Recognition of eIF5A by a helical minibinder

An isoleucine on a strand of the target lies beneath the binder's first helix, in a site otherwise rich in acidic and aromatic side chains. The target is eukaryotic translation initiation factor 5A (eIF5A) from Hexamitinae, and the binder has 85 residues. All structures and binding effects here are computed, not measured.

Target sequence: MSASGDPSYPKAAGELGKGDYIVIQDKFPCKISEYSSSKTGKHGHAKASITAIDIFTGKKYEDSCPTSHNVNCPHVFTFNYQMTSYDDEYIQYIDDAGIEGEIQRPTFPEGLDTQLVEAFETAMNDSINIVITVQTAMGTCQVMSFRTDRN

Starting binder: QPSELSPEQIQRLRELMRQIRAARQELKAKGEDPSEVLGTPDDPNFYPNLRPKLMMTDDEEEKEEIFEAIERNLEKLQERLEELQ

In silico complex, binder last:
Amino acid sequence: MSASGDPSYPKAAGELGKGDYIVIQDKFPCKISEYSSSKTGKHGHAKASITAIDIFTGKKYEDSCPTSHNVNCPHVFTFNYQMTSYDDEYIQYIDDAGIEGEIQRPTFPEGLDTQLVEAFETAMNDSINIVITVQTAMGTCQVMSFRTDRN
Amino acid sequence: QPSELSPEQIQRLRELMRQIRAARQELKAKGEDPSEVLGTPDDPNFYPNLRPKLMMTDDEEEKEEIFEAIERNLEKLQERLEELQ
């Protein structure tokens, strides 16, 4: 989110493609999983056909509109934090500036939470760091993935 | 993209995070569920979302509003703990 605080920005549907982000129903930040466009009818105006997956819930949406039509796109930010501990609700972390934080244990993708905790328990025994990747968009943040990092 | 906090703001955040975590852990040790105090994802001041929002804004007035929201979450936890005394 920029200094203006606007959670989204407009873009022509024809400028989008697979892997880009789109706001669905004015509130759901989604990643485009399928995109096509075609000219149909007498007048030749191209239509975009979009399948998008809510990045935080995995819910699938389908939409279509003219390629010249502006749609909203979310500002998506990605942060990488070192995981430091966890409890039954939260993962604790520290950022590059040494500032602590915590974030809810992920409920999506399925299995991520279990894999993360198992990886962290293993890492504590082997001097390996767990780095979580957090995405934020439209007022929501969530752990989306993690990696191991040898310190 | 991420905004920078002043040294004073960093210390304020660090202390707030420490206190909230301690209060949450104390509530859980007493058999309470801190999530009943801290709201749900539909709440614009839902505690887990506040730190990321703070890091994304350059607006000093918005930063102060977010700090106040974090402090209000701490106050709610402390009030619940006092009720259990």
């Amino acid at each position: 989110m920029s200094a203006s605080g606007d959670p989204s920005y407009p873009k022509a549907a024809g400028e989008l493609g697979k892997g880009d982000y789109i706001v669905i129903q004015d509130k759901f930040p989604c990643k485009i999983s399928e995109y096509s466009s075609s000219k149909t009818g007498k007048h030749g105006h191209a239509k975009a056909s979009i399948t998008a997956i809510d990045i935080f819930t995995g819910k699938k949406y389908e939409d279509s509109c003219p390629t010249s039509h502006n749609v909203n796109c979310p500002h998506v930010f990605t942060f990488n934090y070192q995981m430091t501990s966890y409890d039954d609700e939260y993962i604790q972390y520290i950022d590059d500036a040494g500032i602590e934080g915590e974030i809810q244990r992920p409920t999506f993708p399925e299995g991520l939470d279990t894999q993360l905790v198992e990886a962290f328990e293993t890492a504590m025994n082997d001097s390996i760091n767990i780095v979580i990747t957090v995405q934020t968009a439209m007022g929501t943040c969530q752990v989306m993935s993690f990696r191991t990092d040898r310190n | 993209q991420p905004s920078e906090l002043s040294p004073e703001q960093i210390q304020r955040l660090r202390e707030l995070m420490r206190q909230i975590r301690a209060a949450r852990q104390e509530l859980k040790a007493k058999g309470e569920d801190p999530s009943e105090v801290l709201g749900t994802p539909d709440d614009p001041n839902f505690y887990p979302n506040l730190r990321p929002k703070l890091m994304m804004t350059d607006d000093e007035e918005e930063k102060e509003e977010i700090f106040e929201a974090i402090e209000r979450n701490l106050e709610k936890l402390q009030e619940r703990l006092e009720e259990l005394q």

Binder helix 1 covers that isoleucine, Ile99, and presents Arg21, Arg24 and Lys28 to target carboxylates. Helix 3 meets target Phe77, Phe79, Tyr90 and Tyr93. Each mutant is made from the parent sequence, the best design so far, and replaces it only if predicted to be better.

Mutant 1. P2S+N49D weakens predicted binding relative to the parent sequence. Binder Pro2, in a loop, rests on target Phe79, while Asn49 in helix 3 hydrogen-bonds to the backbone of target Gly139. The mutant cannot be placed reliably. Aspartate lacks the amide's hydrogen-bond donor, which may matter, but either change could be responsible.

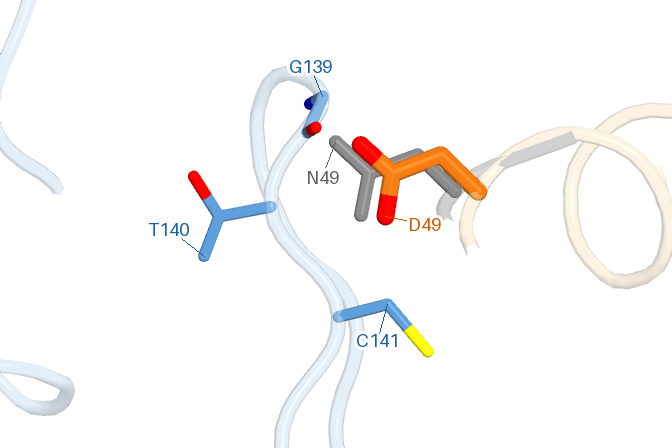
N49D beside target Gly139, Thr140 and Cys141, with the old side chain gray, the new one orange and target residues blue. These views use one predicted model apiece and draw its polar contacts as dashes; only those that persist from model to model count as bonds in the text.

Mutant 2. Should K28Q+P48K be made, recognition is predicted to deteriorate. Binder Lys28 forms salt bridges with target Asp87 and Asp88, and Pro48 in helix 3 lies against target Tyr90. No dependable arrangement emerges for the mutant, so the cost could lie in either removing one positive charge or adding another.

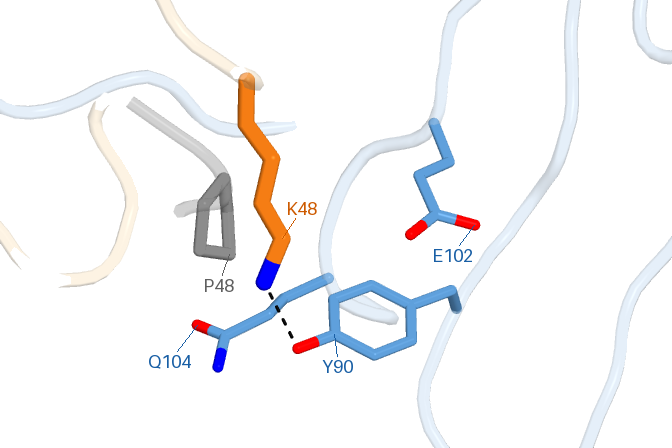
P48K with target Tyr90, Glu102 and Gln104.

Mutant 3. For P34Q, the computed verdict is stabilizing for binding, and the change is kept. In binder helix 2, proline grazes target Glu89, and glutamine also brushes Tyr90. Elsewhere, binder Pro41 settles on target Gln104 and binder Phe46 on target Tyr90, although Arg24 loses its salt bridge to target Glu89. The benefit may be indirect.

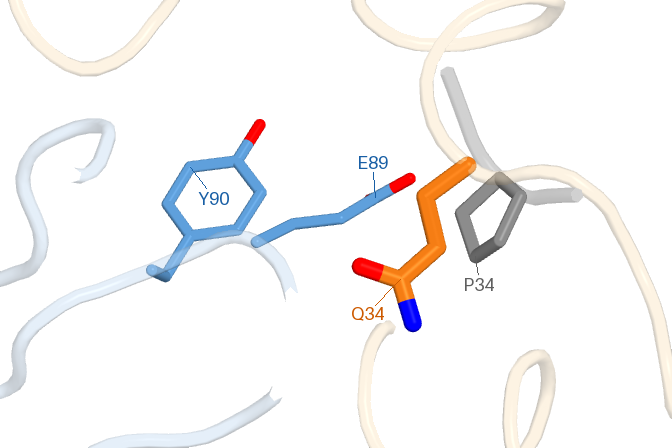
P34Q with target Glu89 and Tyr90.

Mutant 4. P41L leaves predicted binding about level with the parent sequence. Leucine in this binder loop preserves proline's packing against target Gln104 and adds a hydrogen bond to it through its own backbone. The extra bond brings no evident advantage, and Pro41 stays.

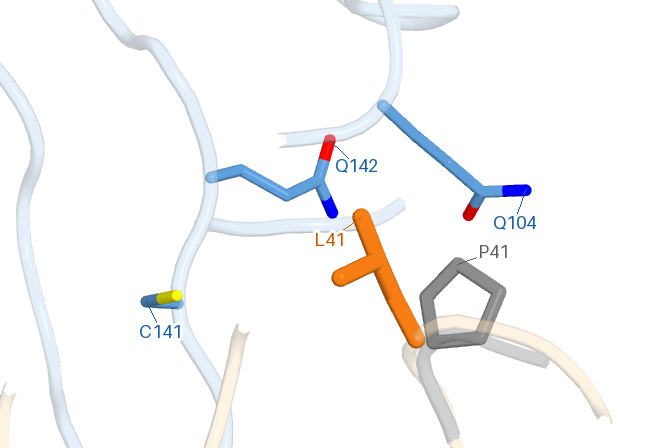
P41L with target Gln104, Cys141 and Gln142.

Mutant 5. With P48R+N49Q, recognition is expected to deteriorate. Binder position 48 trades packing on target Ile103 for contact with Cys141 and a hydrogen bond to Gln104. Binder Gln49 loses asparagine's hydrogen bonds to the target backbone at Gly139 and Cys141. The longer amide may fit poorly, though its effect cannot be separated from the arginine's.

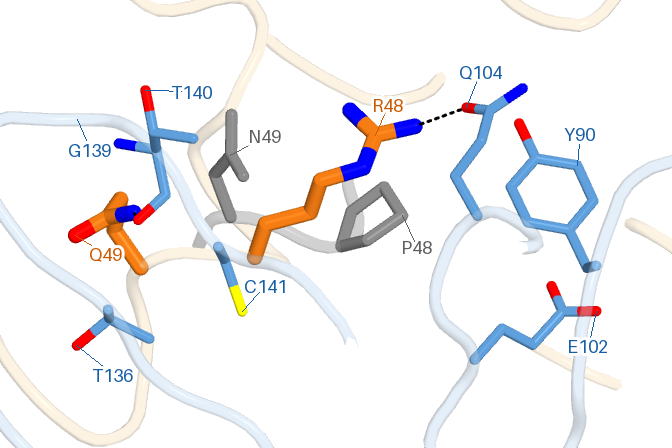
P48R+N49Q with target residues including Gln104, Gly139 and Cys141.

Mutant 6. Y47K+R51Y is modelled as strongly destabilizing for binding. In helix 3, Tyr47 leans on target Glu102, while Arg51 lies across target Tyr93 and Ile99, pairs with Asp95 and hydrogen-bonds to the Ile99 backbone. The mutant's placement is uncertain. Tyrosine cannot reproduce the salt bridge, a plausible cost, but the loss of Tyr47 may contribute.

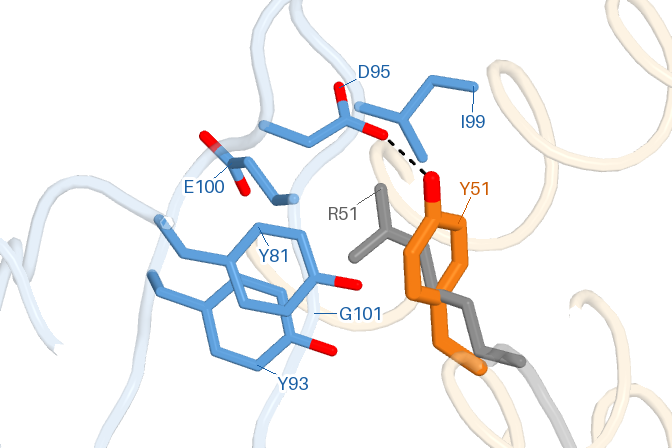
R51Y with target residues including Tyr93, Asp95 and Ile99.

Mutant 7. F46Y+Y47R greatly weakens predicted binding. In the parent sequence these helix 3 rings meet target Tyr90 and Glu102, respectively, and the mutant yields no trustworthy complex. Nearby acidity evidently does not guarantee that a cation will help. Both replacements of binder Tyr47 accompany large losses, although neither is tested alone.

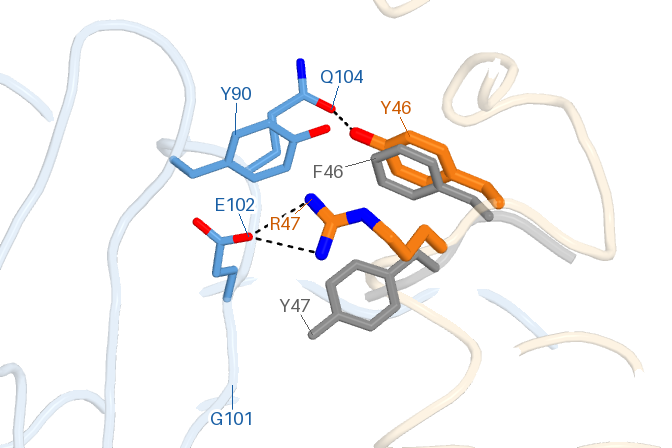
F46Y+Y47R with target Tyr90, Gly101, Glu102 and Gln104.

Mutant 8. Should F46W be made, recognition is predicted to continue essentially unaltered. The larger ring keeps contact with target Tyr90 and extends to Gln104. There appears to be room for it but little reward, so the binder retains Phe46.

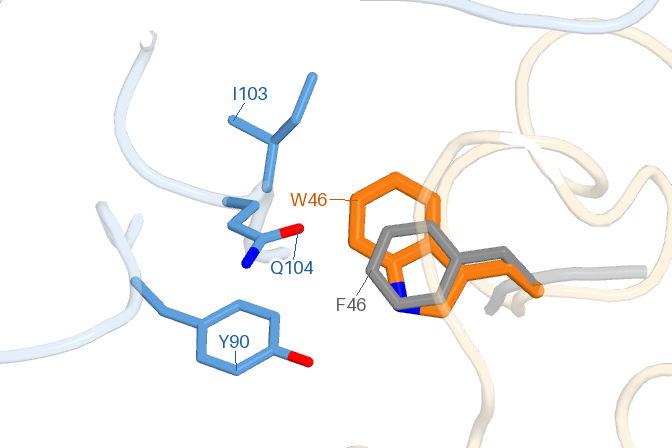
F46W with target Tyr90, Ile103 and Gln104.

Mutant 9. For R51A+P52Y, the computed verdict is strongly destabilizing for binding. Alanine removes the binder's guanidinium partner for target Asp95, while tyrosine replaces a compact proline seated on target Phe79 and Cys141. No reliable bound structure results. A second large loss involving binder Arg51 suggests that it matters, though crowding by tyrosine is also possible.

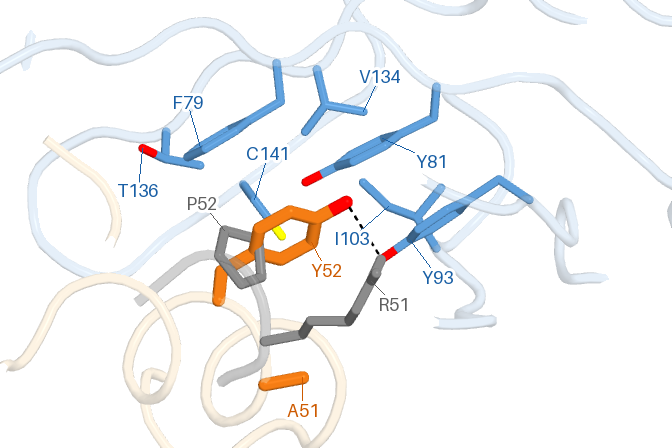
R51A+P52Y with target residues including Phe79, Tyr93 and Cys141.

Mutant 10. P48E improves predicted binding and joins P34Q in the parent sequence. Proline sits against target Ile103, whereas glutamate only skims Thr136 and Cys141. The binder shifts, bringing its Arg14, Met17 and Arg21 against target Gly98, Ile99 and Glu100, respectively, while its Ile10 and Arg24 lose contacts. This reseating may explain the gain, since glutamate's own contacts do not.

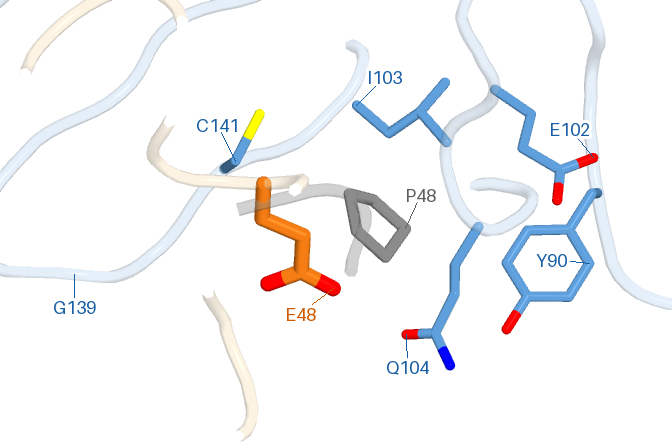
P48E with target residues including Glu102, Ile103 and Cys141.

Mutant 11. With K28N, recognition is expected to remain much the same. The binder gives up salt bridges to target Asp87 and Asp88, and asparagine finds no lasting partner. Those bridges may be worth little, or hydrogen bonds gained by binder Asn49 and Arg51 to the target backbone may compensate. Lys28 stays.

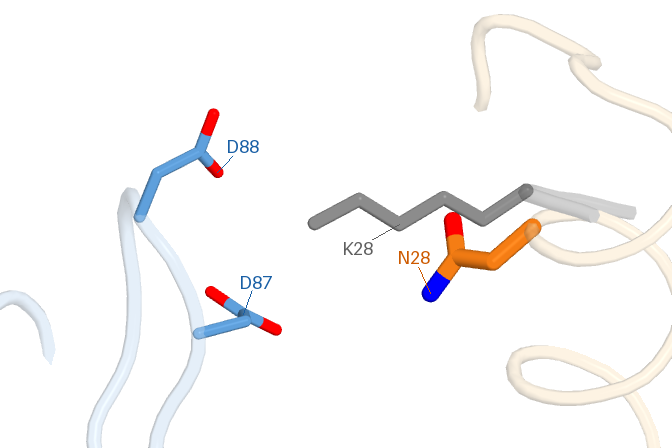
K28N with target Asp87 and Asp88.

Mutant 12. R14E is modelled as strongly destabilizing for binding. Arg14 in helix 1 hydrogen-bonds to the backbone of target Ala97 and covers Gly98 and Ile99. With glutamate, the binder finds no convincing position. The shorter side chain cannot donate that bond, and the acidic target probably repels its charge.

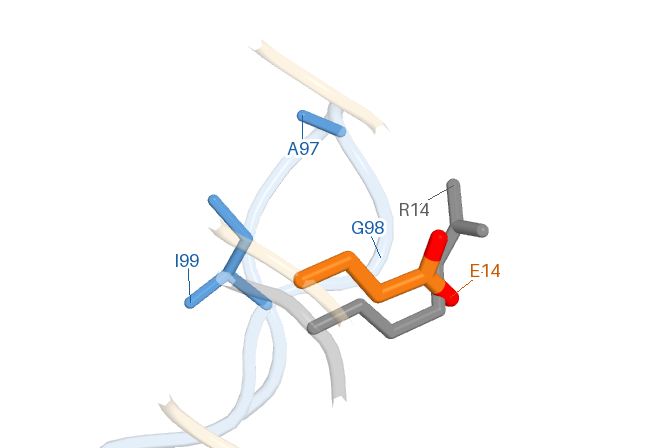
R14E with target Ala97, Gly98 and Ile99.

Mutant 13. I10V leaves predicted binding essentially unchanged and is not kept. Either side chain at this helix 1 position makes only glancing contact with target Ala97 and Ile99, which probably explains why removing one carbon matters so little.

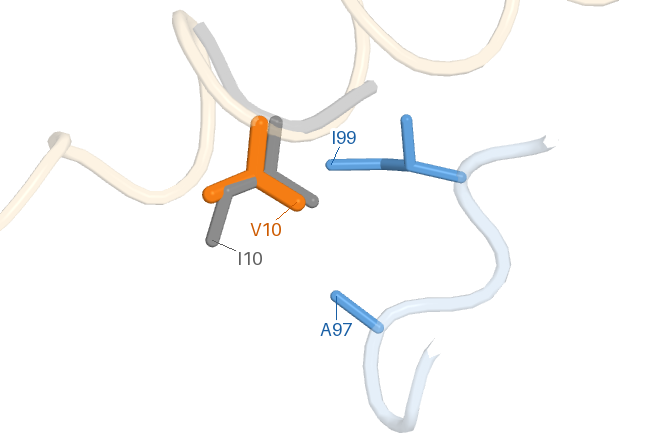
I10V with target Ala97 and Ile99.

Mutant 14. Should M17Q be made, recognition is predicted to deteriorate. Methionine in helix 1 presses against target Ile99, but glutamine merely brushes Glu100 and Gly101. The binder moves, and its Arg21 loses the salt bridge to target Glu100. A polar amide seems a poor substitute for a flexible nonpolar chain beside isoleucine.

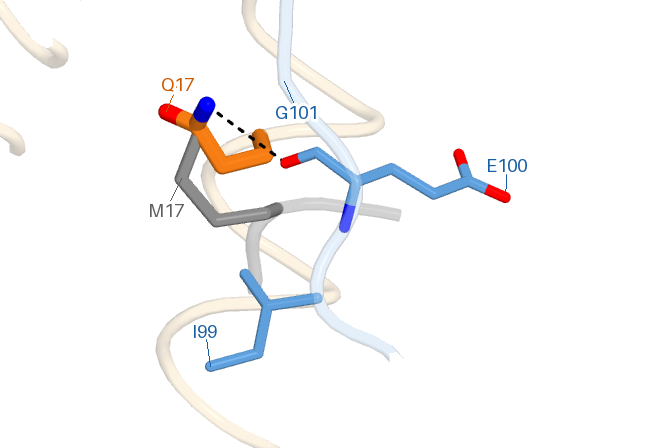
M17Q with target Ile99, Glu100 and Gly101.

Mutant 15. For T40V+P52H, the computed verdict is stabilizing for binding, and both changes are kept. Binder loop position 40 has no persistent target contact before or after. His52 retains proline's packing on target Phe79 and Thr136, leaves Phe77 and hydrogen-bonds to Tyr81. As the binder shifts, its Arg21 gains a hydrogen bond to target Ser85. Histidine offers a visible explanation, but an indirect contribution from valine cannot be excluded.

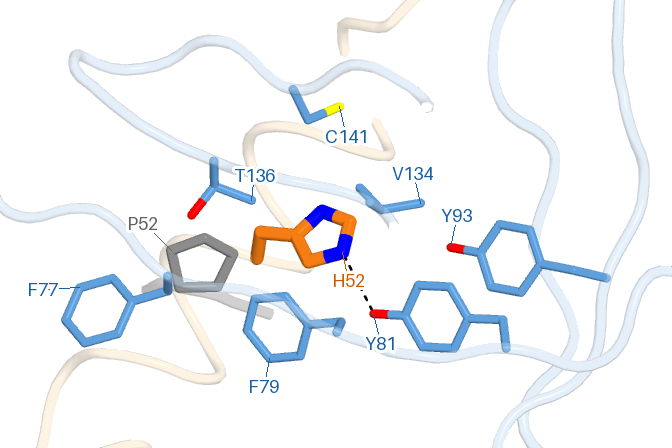
P52H with target residues including Phe77, Phe79, Tyr81 and Thr136.

Mutant 16. Q1S leaves predicted binding about equal to that of the parent sequence. Glutamine and serine at the binder's amino terminus both scarcely reach target Phe77, so little seems at stake, and Gln1 stays.

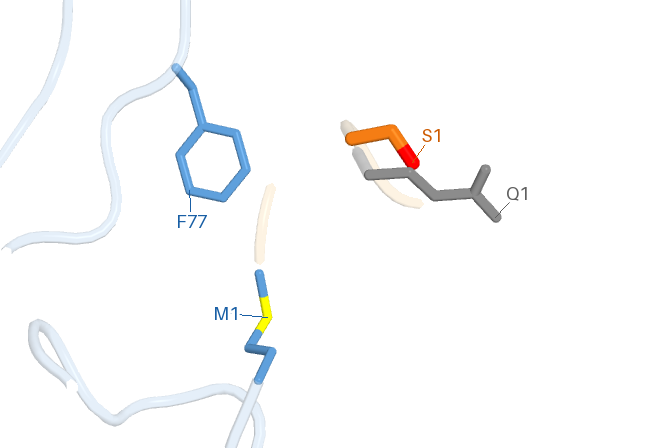
Q1S with target Met1 and Phe77.

The best design is mutant 15, which carries P34Q+T40V+P48E+P52H. Its interface is modelled with confidence, and its predicted binding is far better than that of the starting binder.

Final binder: QPSELSPEQIQRLRELMRQIRAARQELKAKGEDQSEVLGVPDDPNFYENLRHKLMMTDDEEEKEEIFEAIERNLEKLQERLEELQ

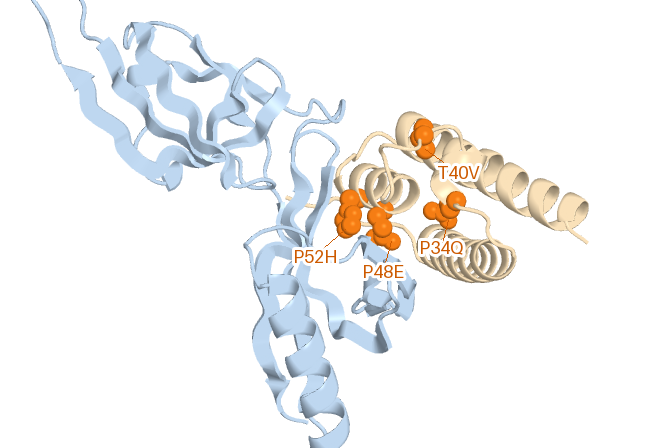
The final complex, with the target pale blue, the binder pale orange and side chains that differ from the start as orange spheres.

The predictions favor a binder whose helix 1 surrounds target Ile99 with nonpolar side chains, notably Met17 alongside Ile10 and Leu13, and offers Arg14 to the target backbone at Ala97 and Gly98. Single changes argue against an acid at position 14 or a polar amide at 17. Binder Arg21 and Arg24 complement the target's carboxylates but are untested, while positions 1, 10, 28, 41 and 46 tolerate the single changes tried.

In helix 3, the predictions favor polar groups that both pack and hydrogen-bond. In the final model Glu48 bonds to target Tyr93 and the Glu102 backbone, Asn49 to the target backbone at Gly139 and Cys141, Arg51 to target Tyr93 and Asp95, and His52 to target Tyr81. Binder Gln34 appears to help from the periphery. Replacing binder Tyr47, Asn49 or Arg51, or placing a cation at position 48, is best avoided, although that advice rests on paired changes.